# Mutating a minibinder against a STAS domain-containing protein

The target is a STAS domain-containing protein from Bacillaceae.

Target sequence: MKDYSEKINYAQYAIDELSVPVVRMTDEIGILPLVGDLDTKRAQHLMESALEKGSQYKLKWLILDLSAVPIIDTMVADQLFKVIAGLQLLGIEVFISGIRPEIAQTMVSLGIKTEEIRSFSSLHQAVQYTNLFTRSLI

Starting binder sequence: SEAFLKILRKIARLLVKQMKEKNDKKLFEELMEKFAKLFRKTFGDDGEDELEKIKAEAYDKYDSPNN

Co-folded model of the target and the binder:
Amino acid sequence: MKDYSEKINYAQYAIDELSVPVVRMTDEIGILPLVGDLDTKRAQHLMESALEKGSQYKLKWLILDLSAVPIIDTMVADQLFKVIAGLQLLGIEVFISGIRPEIAQTMVSLGIKTEEIRSFSSLHQAVQYTNLFTRSLI
Amino acid sequence: SEAFLKILRKIARLLVKQMKEKNDKKLFEELMEKFAKLFRKTFGDDGEDELEKIKAEAYDKYDSPNN
């Protein structure tokens, strides 16, 4: 086993895990884009990043964008929505964007109601909605 | 599931930190009860021992004078 090659691979893997971005739209509004296959491990890292950055930035709103997630199994979805509930306990209101019929059906099967989590079919709609909170004359 | 338990523990720790800054014990207790409901939805009765440990640690840290 090559010592330096394996250390570089571990460092790159760790950088990839830590570079899941919460993108700040404003000081109080963040966007978390979820991309690609969401297995349990990737979902856990993304959820930890949302918690850490949401608290660190003192976000009031977080848009969780699912538009690049084609399929989500019920167990991963259940974990994700439970973390959303945890974020709401911390005072962060979570919006979901990119709701497809399959994801909407999963929310129904998990007993999640729209009054508990506001959702939109697209990120564009979610951003337009948040403009009501951050509207500026500039 | 053990990784998800770490996520819920992190939520409890962040809740304590946030609520110490607000200095509102009634709100802290209300939010800890909501956390307990979330924990029970996740782990059921089998998680009660762990939940009690998390709650005890949270209340101890909240009442700590300089943390």

All structures and outcomes here are computed predictions, not measurements from an assay.

Round 1. K34I, in the binder's second helix, gives a large predicted loss of affinity. The lysine lies against target L89, and with isoleucine there the binder can no longer be placed with confidence. A hydrophobic residue next to a leucine looks reasonable, but the site may need the lysine's flexibility or its polar tip.

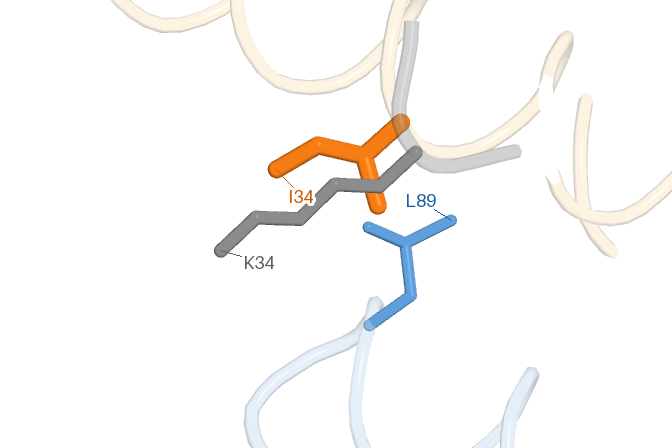
K34I beside target L89, with the old side chain in gray, the new one in orange and the target in blue. Dashes in these pictures mark polar contacts in a single prediction; the description keeps to bonds found in a majority of the models.

Round 2. With L15I, in the first helix, predicted affinity is lower. Binder L15 rests on target L90, whereas isoleucine only grazes it. The two side chains are the same size, so branching closer to the backbone probably draws bulk away from the contact.

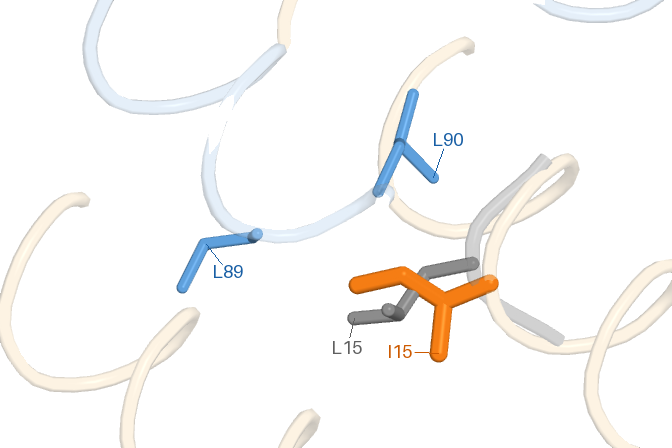
L15I with target L89 and L90.

Round 3. E21Y, toward the end of the first helix, is computed to be unfavorable. The glutamate only brushes target K58, and tyrosine finds no lasting partner. A weak charge attraction may be lost, but the contacts say little.

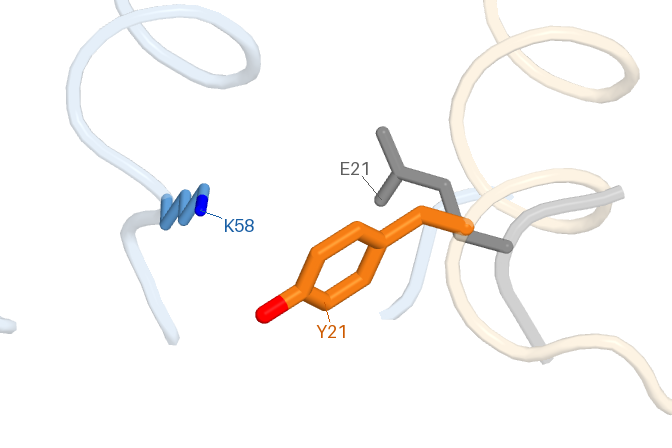
E21Y near target K58.

Round 4. I7D, in the first helix, lowers predicted affinity. The isoleucine sits against target Q44, M47 and E48, while the aspartate variant has no reliable binding pose. Aspartate likely both removes nonpolar surface and brings a negative charge close to that of target E48.

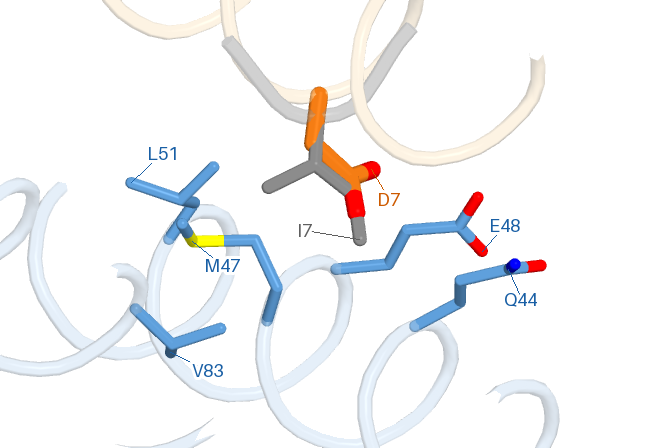
I7D among target Q44, M47, E48, L51 and V83.

Round 5. For I11R, one turn further along, predicted affinity is far lower. Binder I11 fits against target L51 and G86, where glycine's lack of a side chain lets a helix approach closely. With arginine the modelled complex becomes uncertain, presumably because this snug, nonpolar spot cannot accommodate a long charged group.

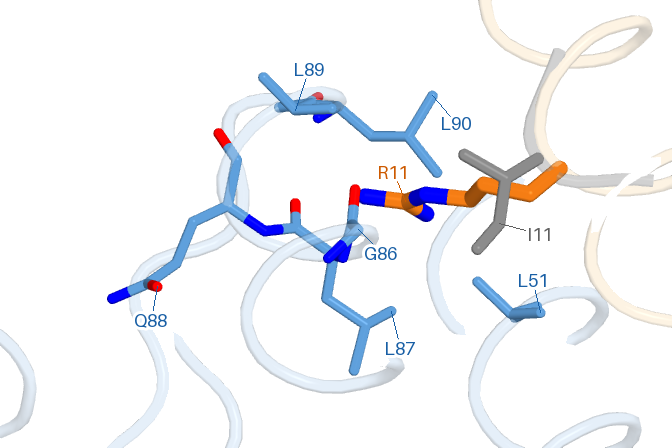
I11R laid onto the earlier design's pose, with target L51 and G86 through L90.

Round 6. E21D is a predicted loss. Aspartate keeps the charge on a side chain one carbon shorter, yet the binder no longer docks convincingly. The glutamate's marginal contact with target K58 hardly explains this, though negative charge alone is evidently not enough.

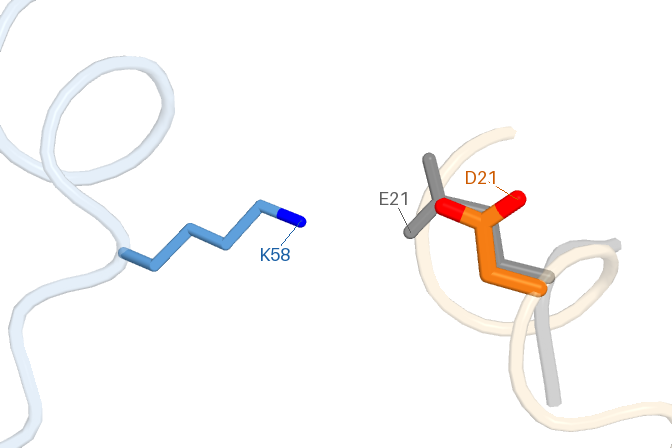
E21D near target K58.

Round 7. E21W is computed to be unfavorable. Tryptophan gives up the glancing contact with target K58 without forming a stable one of its own, and binder I7 also comes away from target M47. That change lies several turns off, so the bulky ring may alter how the whole helix sits.

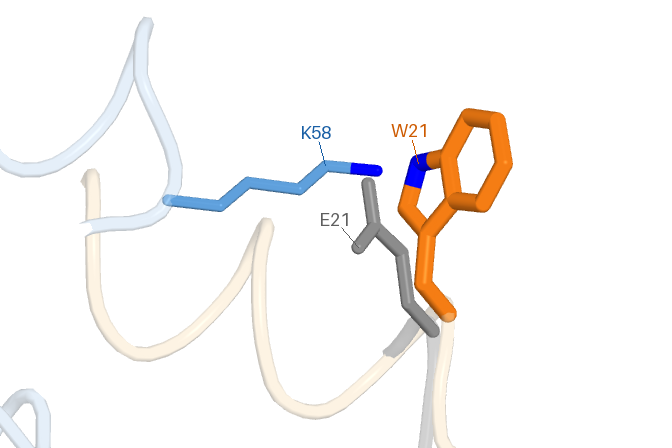
E21W near target K58.

Round 8. K34Y sharply lowers predicted affinity, and the starting sequence remains the best design so far. Where lysine leans on target L89, tyrosine leaves the binder without a dependable pose. A rigid aromatic ring seems to suit this position no better than a branched hydrocarbon does.

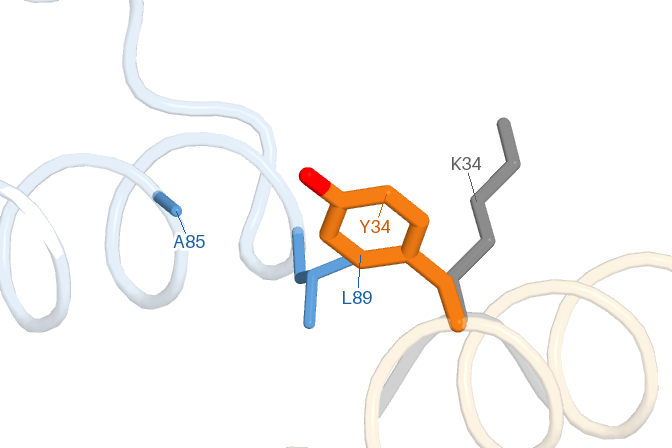
K34Y laid onto the earlier design's pose, with target A85 and L89.

Round 9. A3G, near the start of the first helix, brings a predicted gain and is carried forward. Alanine sits against target Q44, which glycine scarcely reaches. Less contact and a poorer helix former would not normally help, so the contacts do not explain the gain. Removing the methyl might let this end of the helix settle more comfortably.

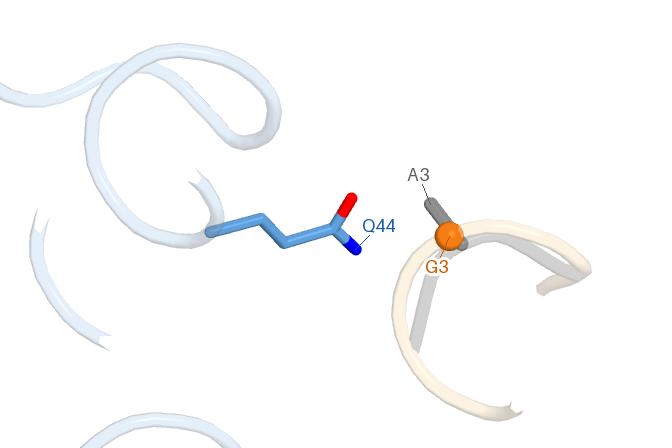
A3G beside target Q44.

Round 10. N23G, in the loop after the first helix, leaves predicted affinity about the same as in the A3G design and is not kept. Neither residue engages the target in any consistent way, which fits a position outside the interface.

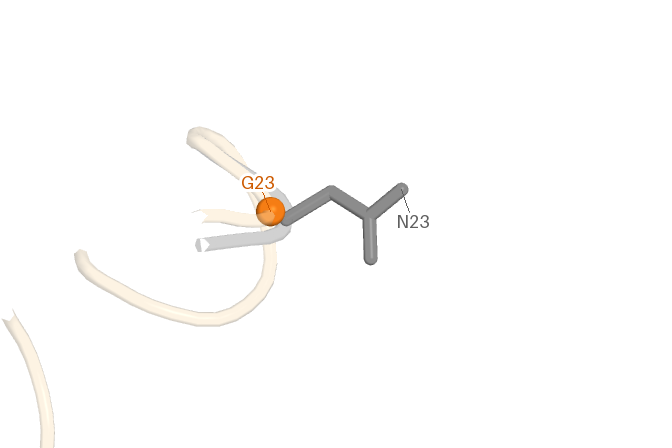
N23G, with no target residue close enough to be drawn.

Round 11. With F4M, in the first helix, predicted affinity is higher, making A3G+F4M the best design so far. In the A3G design the phenylalanine contacts target M47, Q79, K82 and V83. Methionine retains only Q79 and V83, but binder I7 now reaches V83 as well. A slimmer, flexible side chain may let its neighbor seat better, which would matter more than how widely it spreads itself.

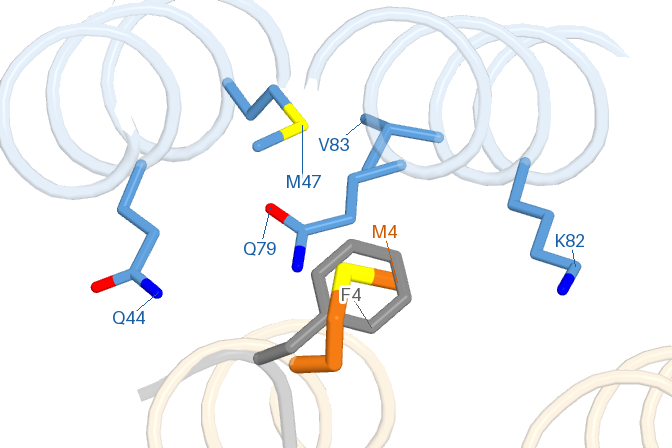
F4M among target Q44, M47, Q79, K82 and V83.

Round 12. T42W, in the second helix, comes out as a predicted loss. Tryptophan lies on target K82 just as threonine does, but the surroundings rearrange. Binder M4 trades target V83 for K82, and binder L38 leaves K82. Binder K10 and F35 pick up target L51 and L89, respectively. The large ring probably crowds its neighbors out of contacts worth more than the new ones.

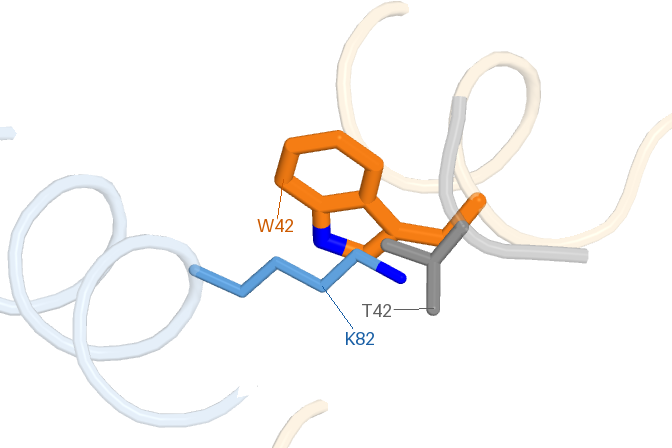
T42W beside target K82.

Round 13. F35M, in the second helix, is computed to be unfavorable. Methionine makes fuller contact with target L89 than the phenylalanine, which only skims it, and binder K10 gains target L51. The interface contacts therefore do not account for the loss. The ring may help support the binder's own fold.

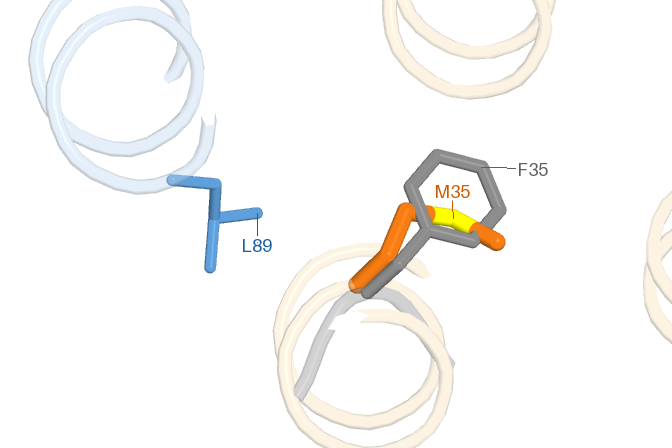
F35M beside target L89.

Round 14. K6R, in the first helix, raises predicted affinity, and the best design so far becomes A3G+F4M+K6R. Both lysine and arginine form a salt bridge with target E48. Arginine's flat guanidinium group can hydrogen bond to both carboxylate oxygens, which may make it the better partner. Binder F35 also settles onto target L89, so some of the benefit could come from a small shift in the overall fit.

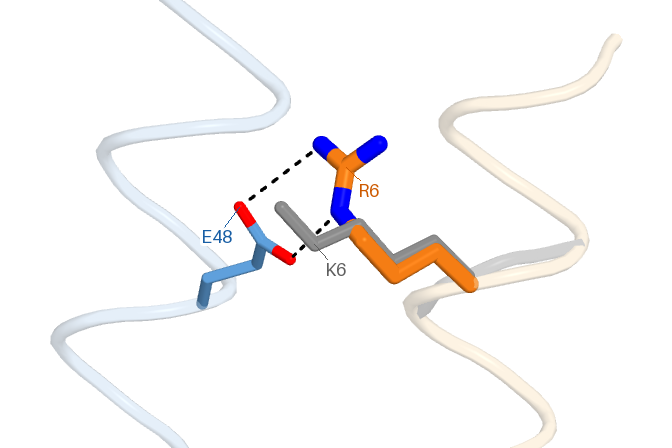
K6R beside target E48.

Round 15. K34Q is computed to be neutral and is not carried forward. Glutamine lies against target L89 as lysine does, so the positive charge appears dispensable. Set beside the isoleucine and tyrosine results, this suggests a preference for a flexible side chain with a polar end, although those two mutations were made in the starting design.

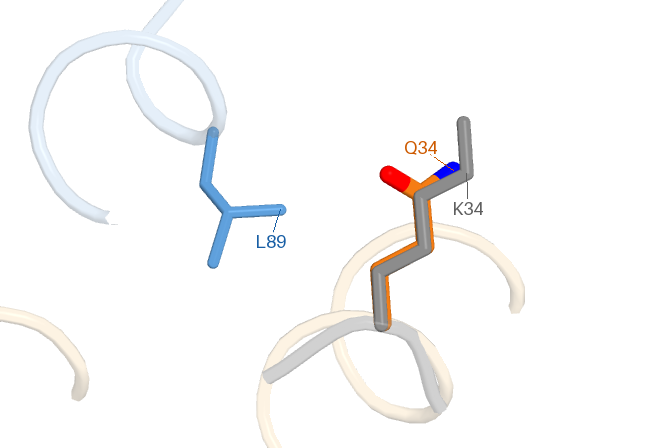
K34Q beside target L89.

Round 16. With E21H, predicted affinity is essentially unchanged, and glutamate stays. In the best design so far, E21 now forms a salt bridge with target K58. Histidine has no persistent target contact, but binder K41 gains a backbone hydrogen bond to target K82. Either that bond compensates or the bridge is worth little, so the earlier losses at this position cannot simply be put down to charge.

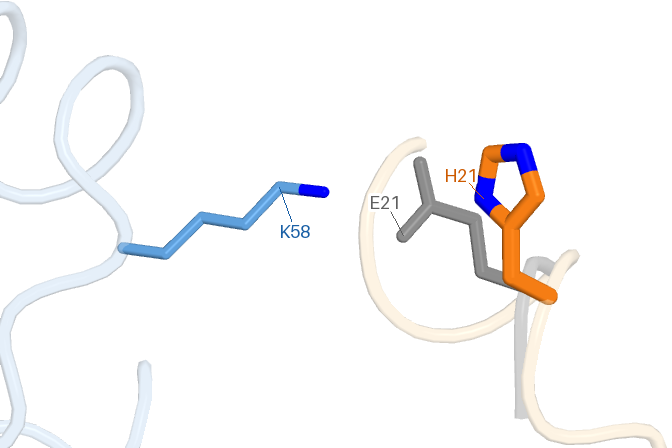
E21H near target K58.

Round 17. K10P, in the middle of the first helix, lowers predicted affinity and is dropped. The lysine runs along target L51 and forms a salt bridge with target E52. Proline loses the bridge and hardly meets L51, and the pairing of binder E21 with target K58 disappears too. Lacking a backbone amide hydrogen, proline probably distorts the helix as well as removing the charge.

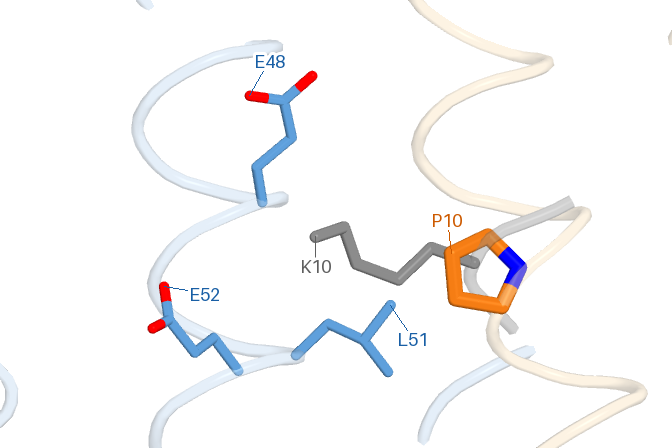
K10P with target E48, L51 and E52.

The best design overall is A3G+F4M+K6R. Its predicted affinity is far higher than that of the starting design, and its interface is modelled with confidence.

Final binder sequence: SEGMLRILRKIARLLVKQMKEKNDKKLFEELMEKFAKLFRKTFGDDGEDELEKIKAEAYDKYDSPNN

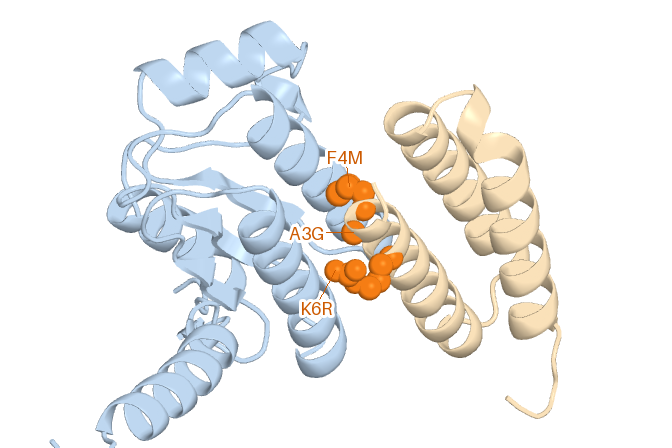
The whole final complex, with the target in pale blue, the binder in pale orange and the mutated positions of A3G+F4M+K6R as orange spheres.

Against this target, the predictions favor a helix that presents a nonpolar stripe with charged residues along its edge. Binder M4 and I7 share target V83, I11 covers target L51 and G86, and L14 and L15 meet target L90, whose backbone also hydrogen bonds to binder Q18. Methionine is preferred to phenylalanine at position 4, leucine to isoleucine at 15, and glycine to alanine at 3. Along the edge, binder R6 and K10 pair with target E48 and E52, with arginine favored over lysine at 6. Binder E21 pairs with target K58, although histidine serves about as well.

On the second helix, binder K34 and F35 meet target L89, L38 lies on target K82 and A85, and T42 also rests on K82. Here the predictions favor lysine or glutamine at 34, phenylalanine over methionine at 35, and threonine over tryptophan at 42. Binder L14, Q18 and L38 are never mutated, so their importance is inferred from contacts alone.

The largest predicted losses come from arginine at binder position 11 and from isoleucine or tyrosine at 34. The predictions also argue against aspartate at 7, proline at 10, and aspartate, tyrosine or tryptophan at 21. What they reward are modest changes near the start of the first helix that leave the central nonpolar contacts intact.